An aspartate sits on a strand of the target, a DUF1579 domain-containing protein from Actinomycetota, placing a negative charge among valine, leucine and phenylalanine side chains. The loops around it carry arginines and further aspartates. The binder is a nanobody, and all structures and binding effects described here come from computation, not experiment.

Target sequence: MTAAGTDAFDFLHGRWQVHNRKLRDVTDPGCHDWVDFDATSEVRPVQHGLGNVDLMEVPDPPDGPPFEGLSLRLYDPTSGTWRIWWSSTRAPGRLDPPVVGRFTSDRGVFDCADVLGGRPVLVRFEWRADPDTPLWQQSFSFDDGASWTPNWTMSFSRVAGSAQPDRRPVRAG

Starting nanobody: DVQLQESGGGLVQAGGSLRLSCAASGSIDGAASMGWWRQAPGKEREFVARIGRYGFGDLADSVKGRFTISIDSAENTLALQMNRLKPEDTAVYYCFADLERPYWGQGTQVTVSS

Co-folded model of the target and the binder:
């Protein structure tokens, strides 16, 4: 059996400079106040390639002191999907509920349902799996998926000389 | 139902610090967002700070660099660290949490003297 789902995030391994554009209030569909900030990211495979961990350092965020963010991405072979959790030093000891999804070609779509400020919302992460300049976007839908409002983008640029060796386990037939 | 109870308010001189805490009677692990608002006498209630899911964090411009919001999941509390306090920060501070519906605390008075 080939491990066709487990390599879906291989494009993201290594070290990155990350430019963020984010709405100041992602829960307000009328917010138009965008802020920009920079981060670095390092993504390493874990669990023999069945997952990865992403450590993002934000040294000068617009909304407080420096922080570190953690993404944990795990492949579920039963469903053929990935789950993505977020945690940060702003809420130690907590993981956000995961978004769940998969890639089709170079586009990954990952969703969950939530309630923000008493309002039902659908949350979507989208990845563009470009090996040199991957892109991530978060969007919310406040109308059960009829329309989507982007509220955060991350544009990745690989740090020079930082490409990681392939660390996936060799799968013998 | 969840009940929220603020503590840590009081009188402090300008330039000083206070740490507000908000204890919840039930689990807050599932909250979509949690935060602080404040209301000065004769003024509308205004936003101070909020953190939530999906990397969401926000601070009012007037407190940026001086206030830090955090969650202590082990203690089931929300905290607001307030440094370099100014007389303009004088207000009743209210905790909120968005669980199955929004919940608000009763408020705690912060008074910053000149």
């Amino acid at each position: 059996m080939t491990a066709a789902g487990t390599d879906a995030f291989d494009f993201l391994h290594g070290r990155w400079q990350v430019h963020n554009r984010k709405l100041r209030d992602v829960t307000d569909p009328g917010c138009h106040d965008w802020v920009d900030f920079d981060a670095t990211s390092e993504v390493r495979p874990v669990q023999h390639g069945l997952g990865n961990v992403d450590l993002m350092e934000v040294p000068d965020p617009p909304d407080g002191p420096p922080f570190e963010g953690l993404s944990l991405r795990l492949y579920d072979p039963t469903s053929g999907t990935w789950r993505i959790w977020w945690s940060s030093t702003r809420a130690p000891g907590r993981l956000d509920p995961p978004v769940v999804g998969r890639f089709t070609s170079d586009r990954g779509v990952f969703d969950c349902a939530d309630v923000l400020g008493g309002r039902p919302v659908l949350v979507r992460f989208e990845w563009r799996a470009d090996p040199d300049t991957p892109l991530w976007q978060q969007s919310f839908s406040f109308d059960d998926g009829a329309s989507w409002t982007p509220n955060w983008t991350m544009s990745f640029s690989r740090v020079a000389g930082s490409a990681q060796p392939d660390r996936r386990p060799v799968r013998a037939g | 139902d969840v009940q929220l109870q603020e503590s840590g308010g009081g009188l402090v001189q300008a330039g000083g610090s206070l740490r507000l805490s908000c204890a919840a009677s039930g689990s807050i692990d599932g909250a979509a967002s949690m935060g602080w608002w404040r209301q000065a006498p004769g003024k509308e209630r205004e936003f101070v700070a909020r953190i939530g899911r999906y990397g969401f964090g926000d601070l009012a411009d007037s407190v940026k660099g001086r206030f830090t919001i955090s969650i202590d999941s082990a203690e089931n509390t929300l905290a607001l660290q307030m440094n370099r306090l100014k007389p303009e920060d004088t207000a009743v501070y209210y905790c909120f949490a968005d669980l199955e519906r929004p919940y608000w605390g009763q408020g705690t008075q912060v008074t910053v003297s000149s």

Residues are numbered sequentially along each chain, without an antibody numbering scheme. The aspartate is the target's Asp114, which the nanobody meets with Arg53 and Tyr54 of its CDR2 loop. CDR1, CDR3 and several framework residues complete the interface.

## Trial 1: F56Y

The complex between the target and the F56Y variant is predicted to be about as tight as the starting one. In CDR2, Phe56 lies against the target's Asp25, Val26 and Thr27. Tyrosine keeps only the Val26 contact, and its hydroxyl finds no steady partner. Elsewhere, the binder's Asp98 loses touch with target Gly117. The starting design stays in place.

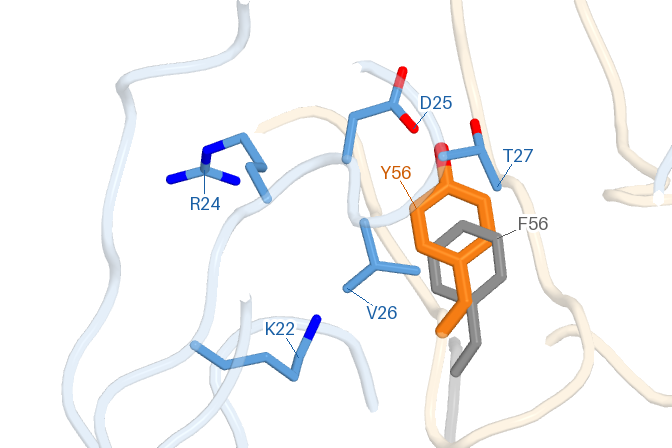
F56Y near Asp25, Val26 and Thr27, with the old side chain in gray, the new one in orange and target residues in blue. Only one of the repeated predictions is pictured each time, with dashes for its possible hydrogen bonds; only those that persist from model to model count as bonds in the text.

## Trial 2: Y54S

Here Y54S sharply lowers predicted binding. Tyr54 rests against the target's Asp114, Val123 and Phe140, hydrogen-bonds to Asp114, and makes a backbone hydrogen bond to Asp96. The variant cannot be placed reliably on the target. Serine retains a hydroxyl but probably lacks the reach and surface to replace the ring.

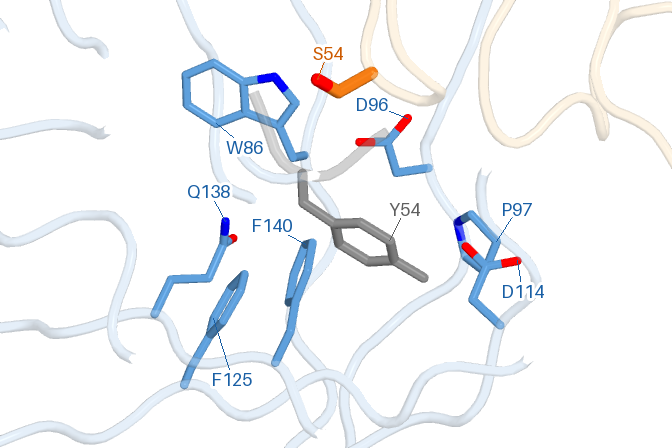
Y54S laid onto the earlier design's pose, near the target's Asp96, Asp114 and Phe140.

## Trial 3: L59R/D98T

The L59R/D98T variant is assessed next, and its predicted binding is weaker than that of the best design so far. Leu59 in CDR2 touches the target's Asp63, and Asp98 in CDR3 touches Gly117. An arginine might be expected to pair with Asp63, but no dependable model supports this. Either substitution could be responsible.

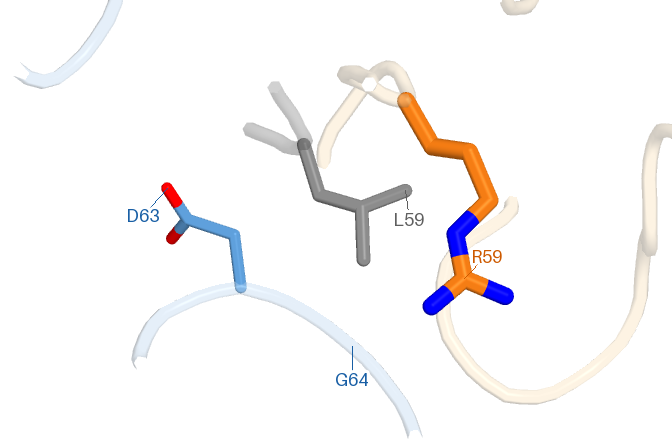
L59R beside the target's Asp63 and Gly64.

## Trial 4: A32M/L99S

The prediction for A32M/L99S is a loss of binding. Ala32 in CDR1 sits against the target's Leu116, whereas Leu99 in CDR3 has no lasting target contact. Methionine may crowd a space suited to alanine, or serine may alter CDR3. With the variant's placement uncertain, neither explanation can be preferred.

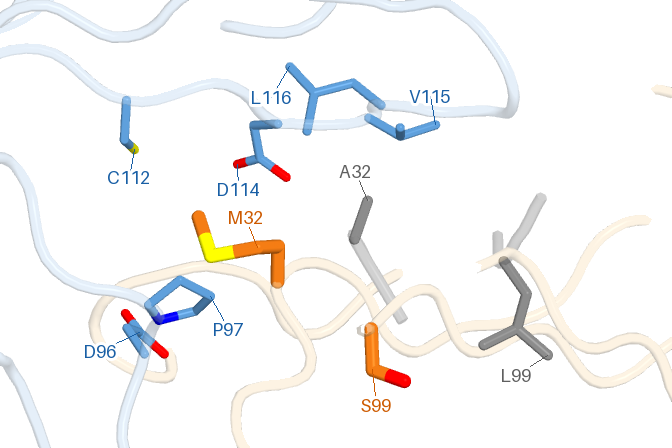
A32M/L99S, shown with the target's Asp114, Val115 and Leu116.

## Trial 5: R53E/L59D

The predicted effect of R53E/L59D on binding is a large reduction. Arg53 forms a salt bridge with the target's Asp114 and lies along Asp96 and Pro97, while Leu59 neighbours Asp63. Both substitutions therefore put negative charge where the target is already acidic. Repulsion is a reasonable inference, though no reliable complex emerges and their effects cannot be separated.

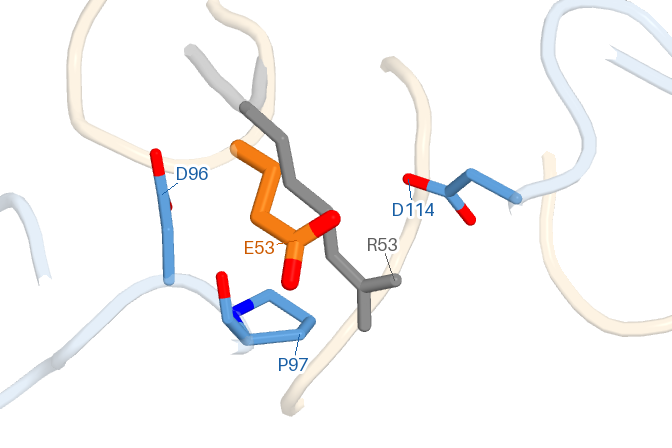
R53E laid onto the earlier design's pose, near the target's Asp96, Pro97 and Asp114.

## Trial 6: Y54K/G57K

The Y54K/G57K variant is predicted to bind far less tightly than the best design so far, and its position on the target is unresolved. Lysine at 54 could in principle pair with the target's Asp114, but it gives up the ring that meets Val123 and Phe140. The other lysine replaces CDR2's Gly57, which grazes target Lys22, Arg24, Asp63 and Arg90. Both changes could contribute.

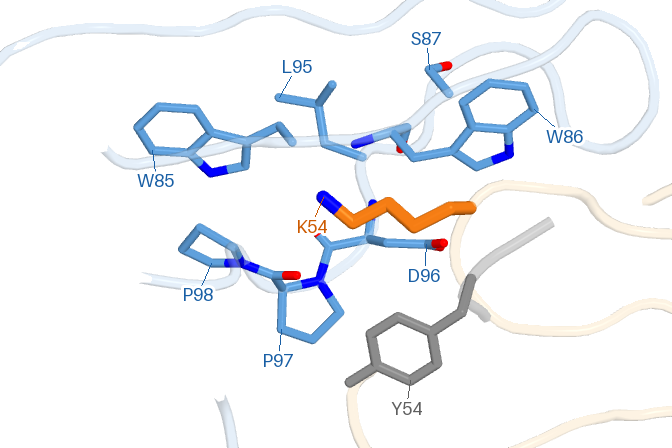
Y54K laid onto the earlier design's pose, near the target's Trp86, Asp96 and Pro97.

## Trial 7: G57K

Here G57K alone greatly lowers predicted binding, again without a dependable placement. It is thus sufficient for a loss like that of trial 6, which consequently says little about lysine at 54. The target residues around position 57 are mostly basic and would plausibly repel an added positive charge.

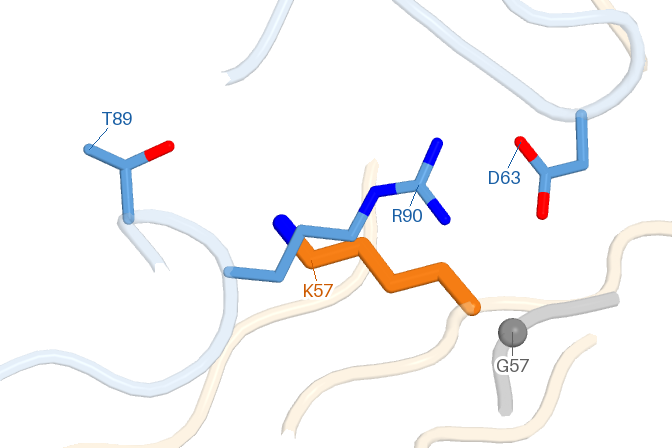
G57K laid onto the earlier design's pose, near the target's Asp63 and Arg90.

## Trial 8: Y54H/D58F

For Y54H/D58F, computed binding is much weaker than that of the best design so far. Histidine offers a smaller, more polar ring than Tyr54 and may not span the target's Asp114, Val123 and Phe140. Phenylalanine removes the negative charge of CDR2's Asp58, which lies against target Arg24. The model is too uncertain to show which change matters more.

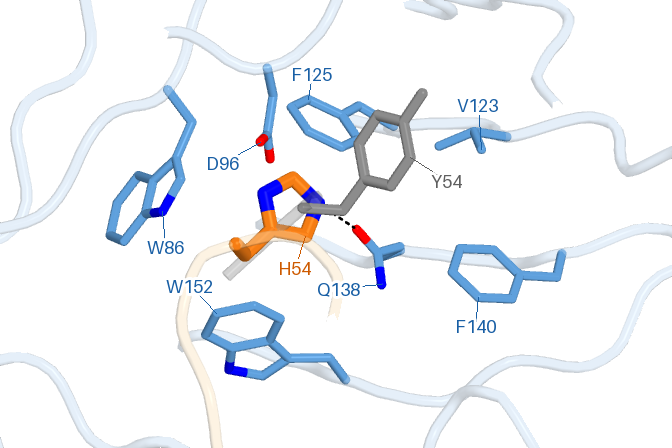
Y54H near the target's Asp96, Val123 and Phe140.

## Trial 9: D98Y

The prediction for D98Y is a large loss of binding. Asp98 meets the target's loop at Gly117, where a close approach to the backbone may leave little room for an aromatic ring. The lost charge could also matter. The variant has no reliable placement, and the modest original contact does not by itself explain so large an effect.

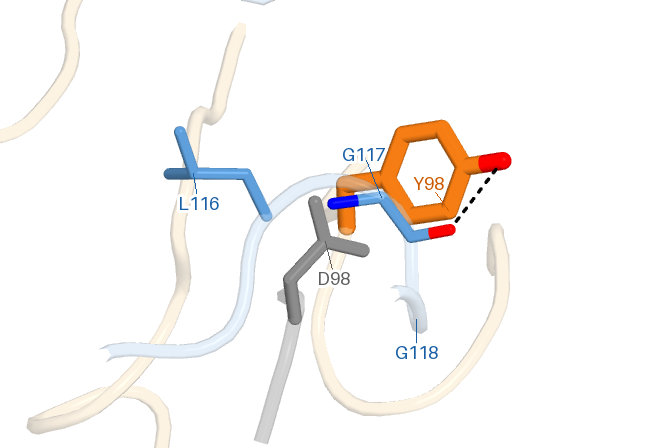
D98Y beside the target's Leu116, Gly117 and Gly118.

## Trial 10: G30S/M34Q

The predicted effect of G30S/M34Q on binding is an improvement. Neither CDR1 position previously held a steady target contact. Ser30 now only brushes the target's Val115 and Gly117, and Gln34 still has no regular partner.

The larger differences lie elsewhere. The binder's Arg53 and Tyr54 gain contact with target Leu116, and Phe56 exchanges Thr27 for Arg24, while Arg53 loses its packing against Asp96 and Ile71 leaves Ala91. A shift in how the loops settle is possible, but the contacts give no clear explanation. Both substitutions are carried forward.

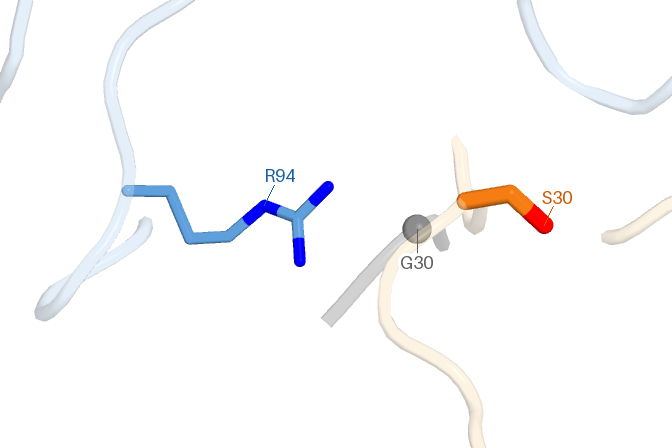
G30S near the target's Arg94, with the old binder laid onto the new pose.

## Trial 11: Y54E

The Y54E variant is predicted to bind far less tightly than the new best design so far. Tyr54 now touches the target's Asp96, Asp114, Leu116, Val123 and Phe140, and still hydrogen-bonds to Asp114. Glutamate would remove aromatic surface and bring a carboxylate close to acidic residues. Both effects probably count against it, and no trustworthy arrangement is found.

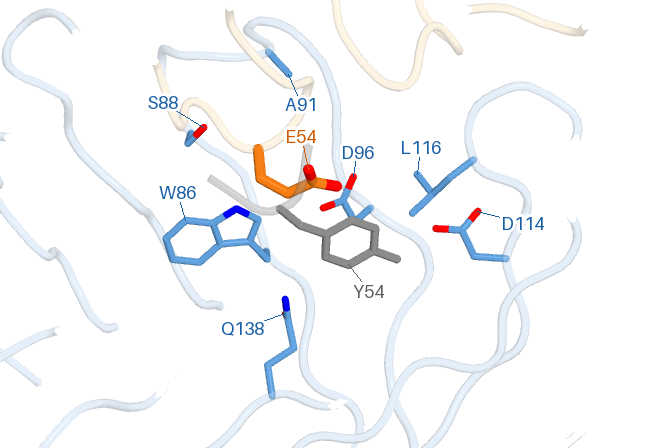
Y54E laid onto the earlier design's pose, near the target's Asp96, Asp114 and Leu116.

## Trial 12: R53L/L59F

Here R53L/L59F lowers predicted binding substantially, leaving the complex poorly defined. Arg53 at this stage forms salt bridges with the target's Asp96 and Asp114, hydrogen-bonds to the Val115 backbone and touches Leu116. Leucine could preserve only the nonpolar part of this role. That is a likely cost, although the bulkier Phe59 beside target Asp63 may share the responsibility.

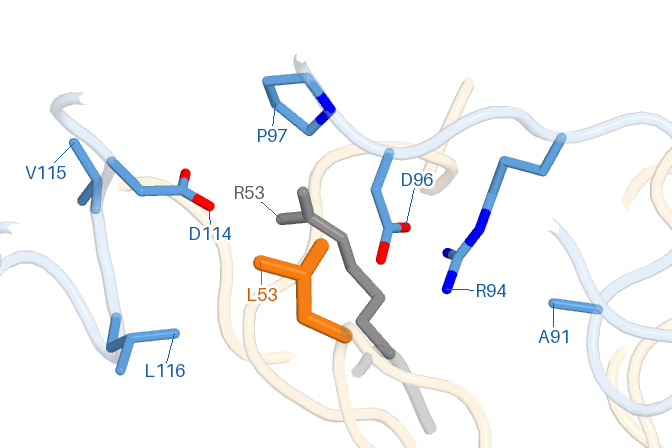
R53L among the target's Asp96, Asp114, Val115 and Leu116.

## Trial 13: Y54F

With Y54F, predicted binding is much weaker than that of the best design so far. Phenylalanine keeps the ring and removes only the hydroxyl, yet the variant cannot be positioned with confidence. This points to the hydrogen bond between Tyr54 and the target's Asp114. Read together with Y54S, it suggests that the site needs both a hydroxyl and a ring to hold it in place.

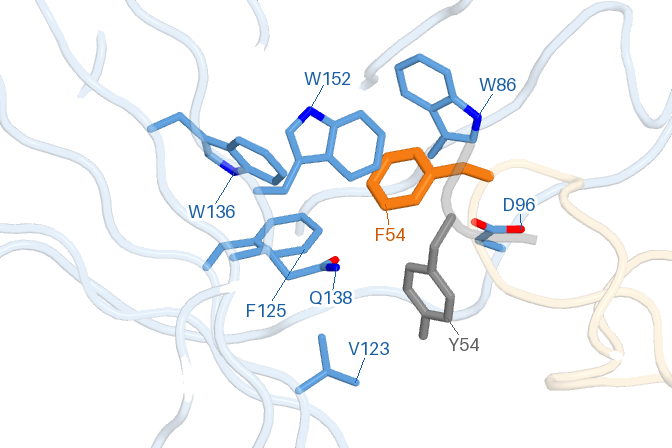
Y54F near the target's Trp86, Asp96, Val123 and Gln138.

## Trial 14: I51F/D98H

The prediction for I51F/D98H is a large loss of binding. Ile51 in CDR2 lies against the target's Arg90, and Asp98 makes only glancing contact with Gly117. Each is replaced by a ring, and the resulting complex is uncertain. The outcome agrees with that of D98Y, but an effect of Phe51 cannot be excluded.

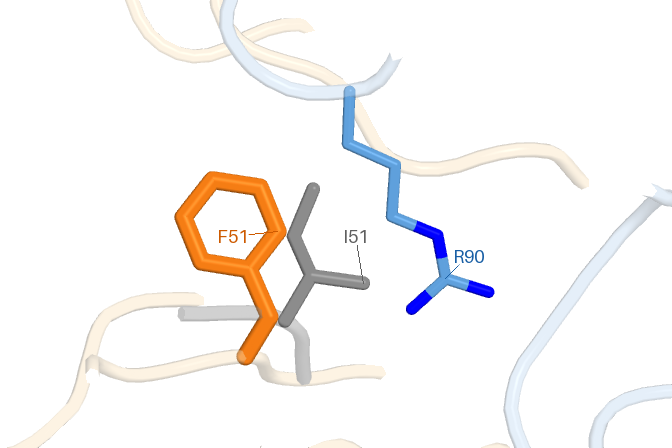
I51F beside the target's Arg90.

## Trial 15: G57D

The predicted effect of G57D on binding is a large improvement. Where glycine only skimmed the target, Asp57 forms a salt bridge with Arg90, despite also coming close to the like charge of Asp63. Since lysine here had the opposite outcome, the sign of the charge appears to matter more than the addition of a side chain.

The rest of the interface adjusts. The binder's Gln34 now hydrogen-bonds to target Arg94, Tyr54 reaches Cys112, and Arg53 trades packing against Leu116 for Asp96. Phe56 moves off Arg24 and Asp25. G57D is carried forward.

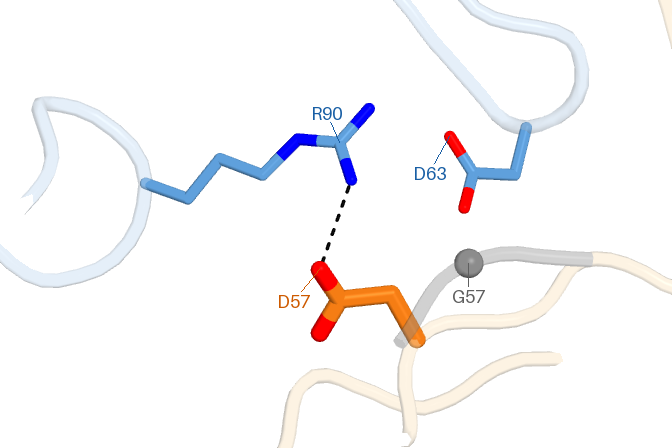
G57D with the target's Asp63 and Arg90.

## Trial 16: I28L/A32S

The I28L/A32S variant is predicted to bind more tightly than the best design so far. In CDR1, Ile28 had only slight contact with the target's Arg94, whereas Leu28 makes a backbone hydrogen bond to it. Ala32 lightly touched target Asp114, Val115 and Leu116, and Ser32 now hydrogen-bonds to the Val115 backbone. Serine adds a polar group with little bulk, which seems to suit this spot.

The binder's Arg53 also regains its salt bridge with Asp96, Phe56 meets Gly117, and Ile71 meets Arg94. Neither substitution can take the credit alone, and both are kept.

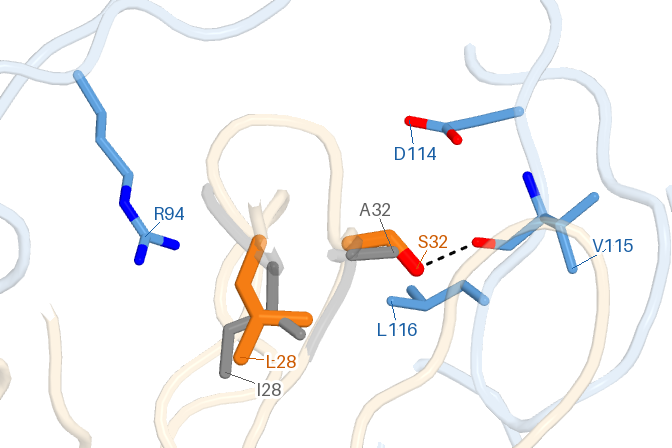
I28L/A32S with the target's Arg94, Asp114, Val115 and Leu116.

## Trial 17: Y54R/G55A

Here Y54R/G55A markedly lowers predicted binding. Arg54 forms a salt bridge with the target's Asp114, keeps Val123 and Phe140, and reaches Asp96, Pro97 and Leu116, but lacks tyrosine's contacts with Cys112 and Gln138. Ala55 retains glycine's backbone hydrogen bond to target Lys22 and also touches Trp152.

Meanwhile, the binder's Ser32 loses its bond to the Val115 backbone, which Arg53 takes up while losing its salt bridge with Asp96. Adjacent arginines may compete for the same acidic patch, or alanine may strain a turn suited to glycine. Plausible new contacts do not guarantee a better predicted complex.

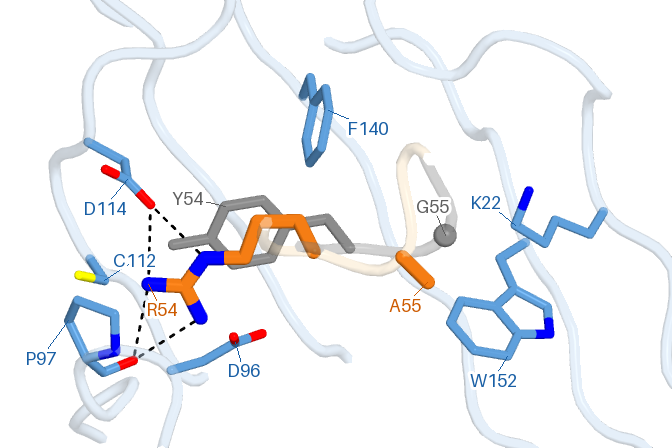
Y54R/G55A among the target's Lys22, Asp96, Asp114, Phe140 and Trp152.

## Trial 18: S32T/R53Y

For S32T/R53Y, predicted binding is far weaker than that of the best design so far. Thr32 preserves the hydrogen bond to the target's Val115 backbone and adds contact with Asp114. Tyr53 still lies along Asp96 and Pro97 and hydrogen-bonds to Arg94, but the salt bridges with Asp96 and Asp114 disappear.

Among other shifts, the binder's Gln34 loses its bond to Arg94 and Asp58 leaves Arg24. The missing positive charge at 53 is the likeliest cause, although threonine is not tested separately.

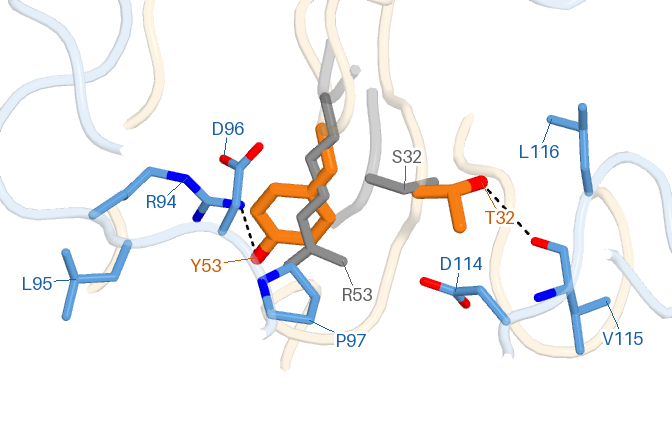
S32T/R53Y among the target's Arg94, Asp96, Asp114 and Val115.

## What the target favors

The best design overall is that of trial 16, which carries I28L/G30S/A32S/M34Q/G57D. Its interface is modelled with confidence, and it is predicted to bind far more strongly than the starting nanobody.

Final nanobody: DVQLQESGGGLVQAGGSLRLSCAASGSLDSASSQGWWRQAPGKEREFVARIGRYGFDDLADSVKGRFTISIDSAENTLALQMNRLKPEDTAVYYCFADLERPYWGQGTQVTVSS

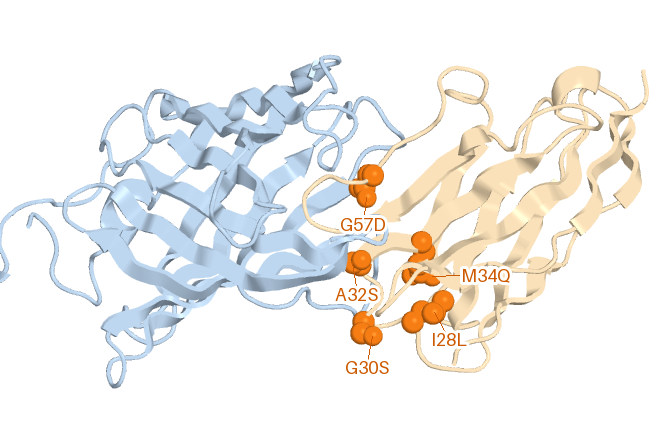
The whole final complex, with the target in pale blue, the binder in pale orange and side chains that differ from the start as orange spheres.

The predictions favor an interface centred on CDR2. Position 54 calls for tyrosine, with its ring against the target's Val123 and Phe140 and its hydroxyl available to Asp114. Position 53 appears to need arginine facing Asp96 and Asp114, although every replacement came with a second substitution. Position 57 favors aspartate opposite Arg90, and position 56 accepts phenylalanine or tyrosine.

Around this centre, the favored design meets the target's arginines with acidic and polar groups: Asp58 and Asp61 pair with Arg24, while Asp29, Gln34 and the Leu28 backbone engage Arg94. Small polar side chains approach the target's backbone, Ser32 at Val115 and Asp98 at Gly117.

The clearest changes to avoid are replacing Tyr54, even with phenylalanine, placing lysine at 57, and placing tyrosine at 98. Paired substitutions also counsel against removing the positive charge at 53 and, less directly, against adding bulk at 32.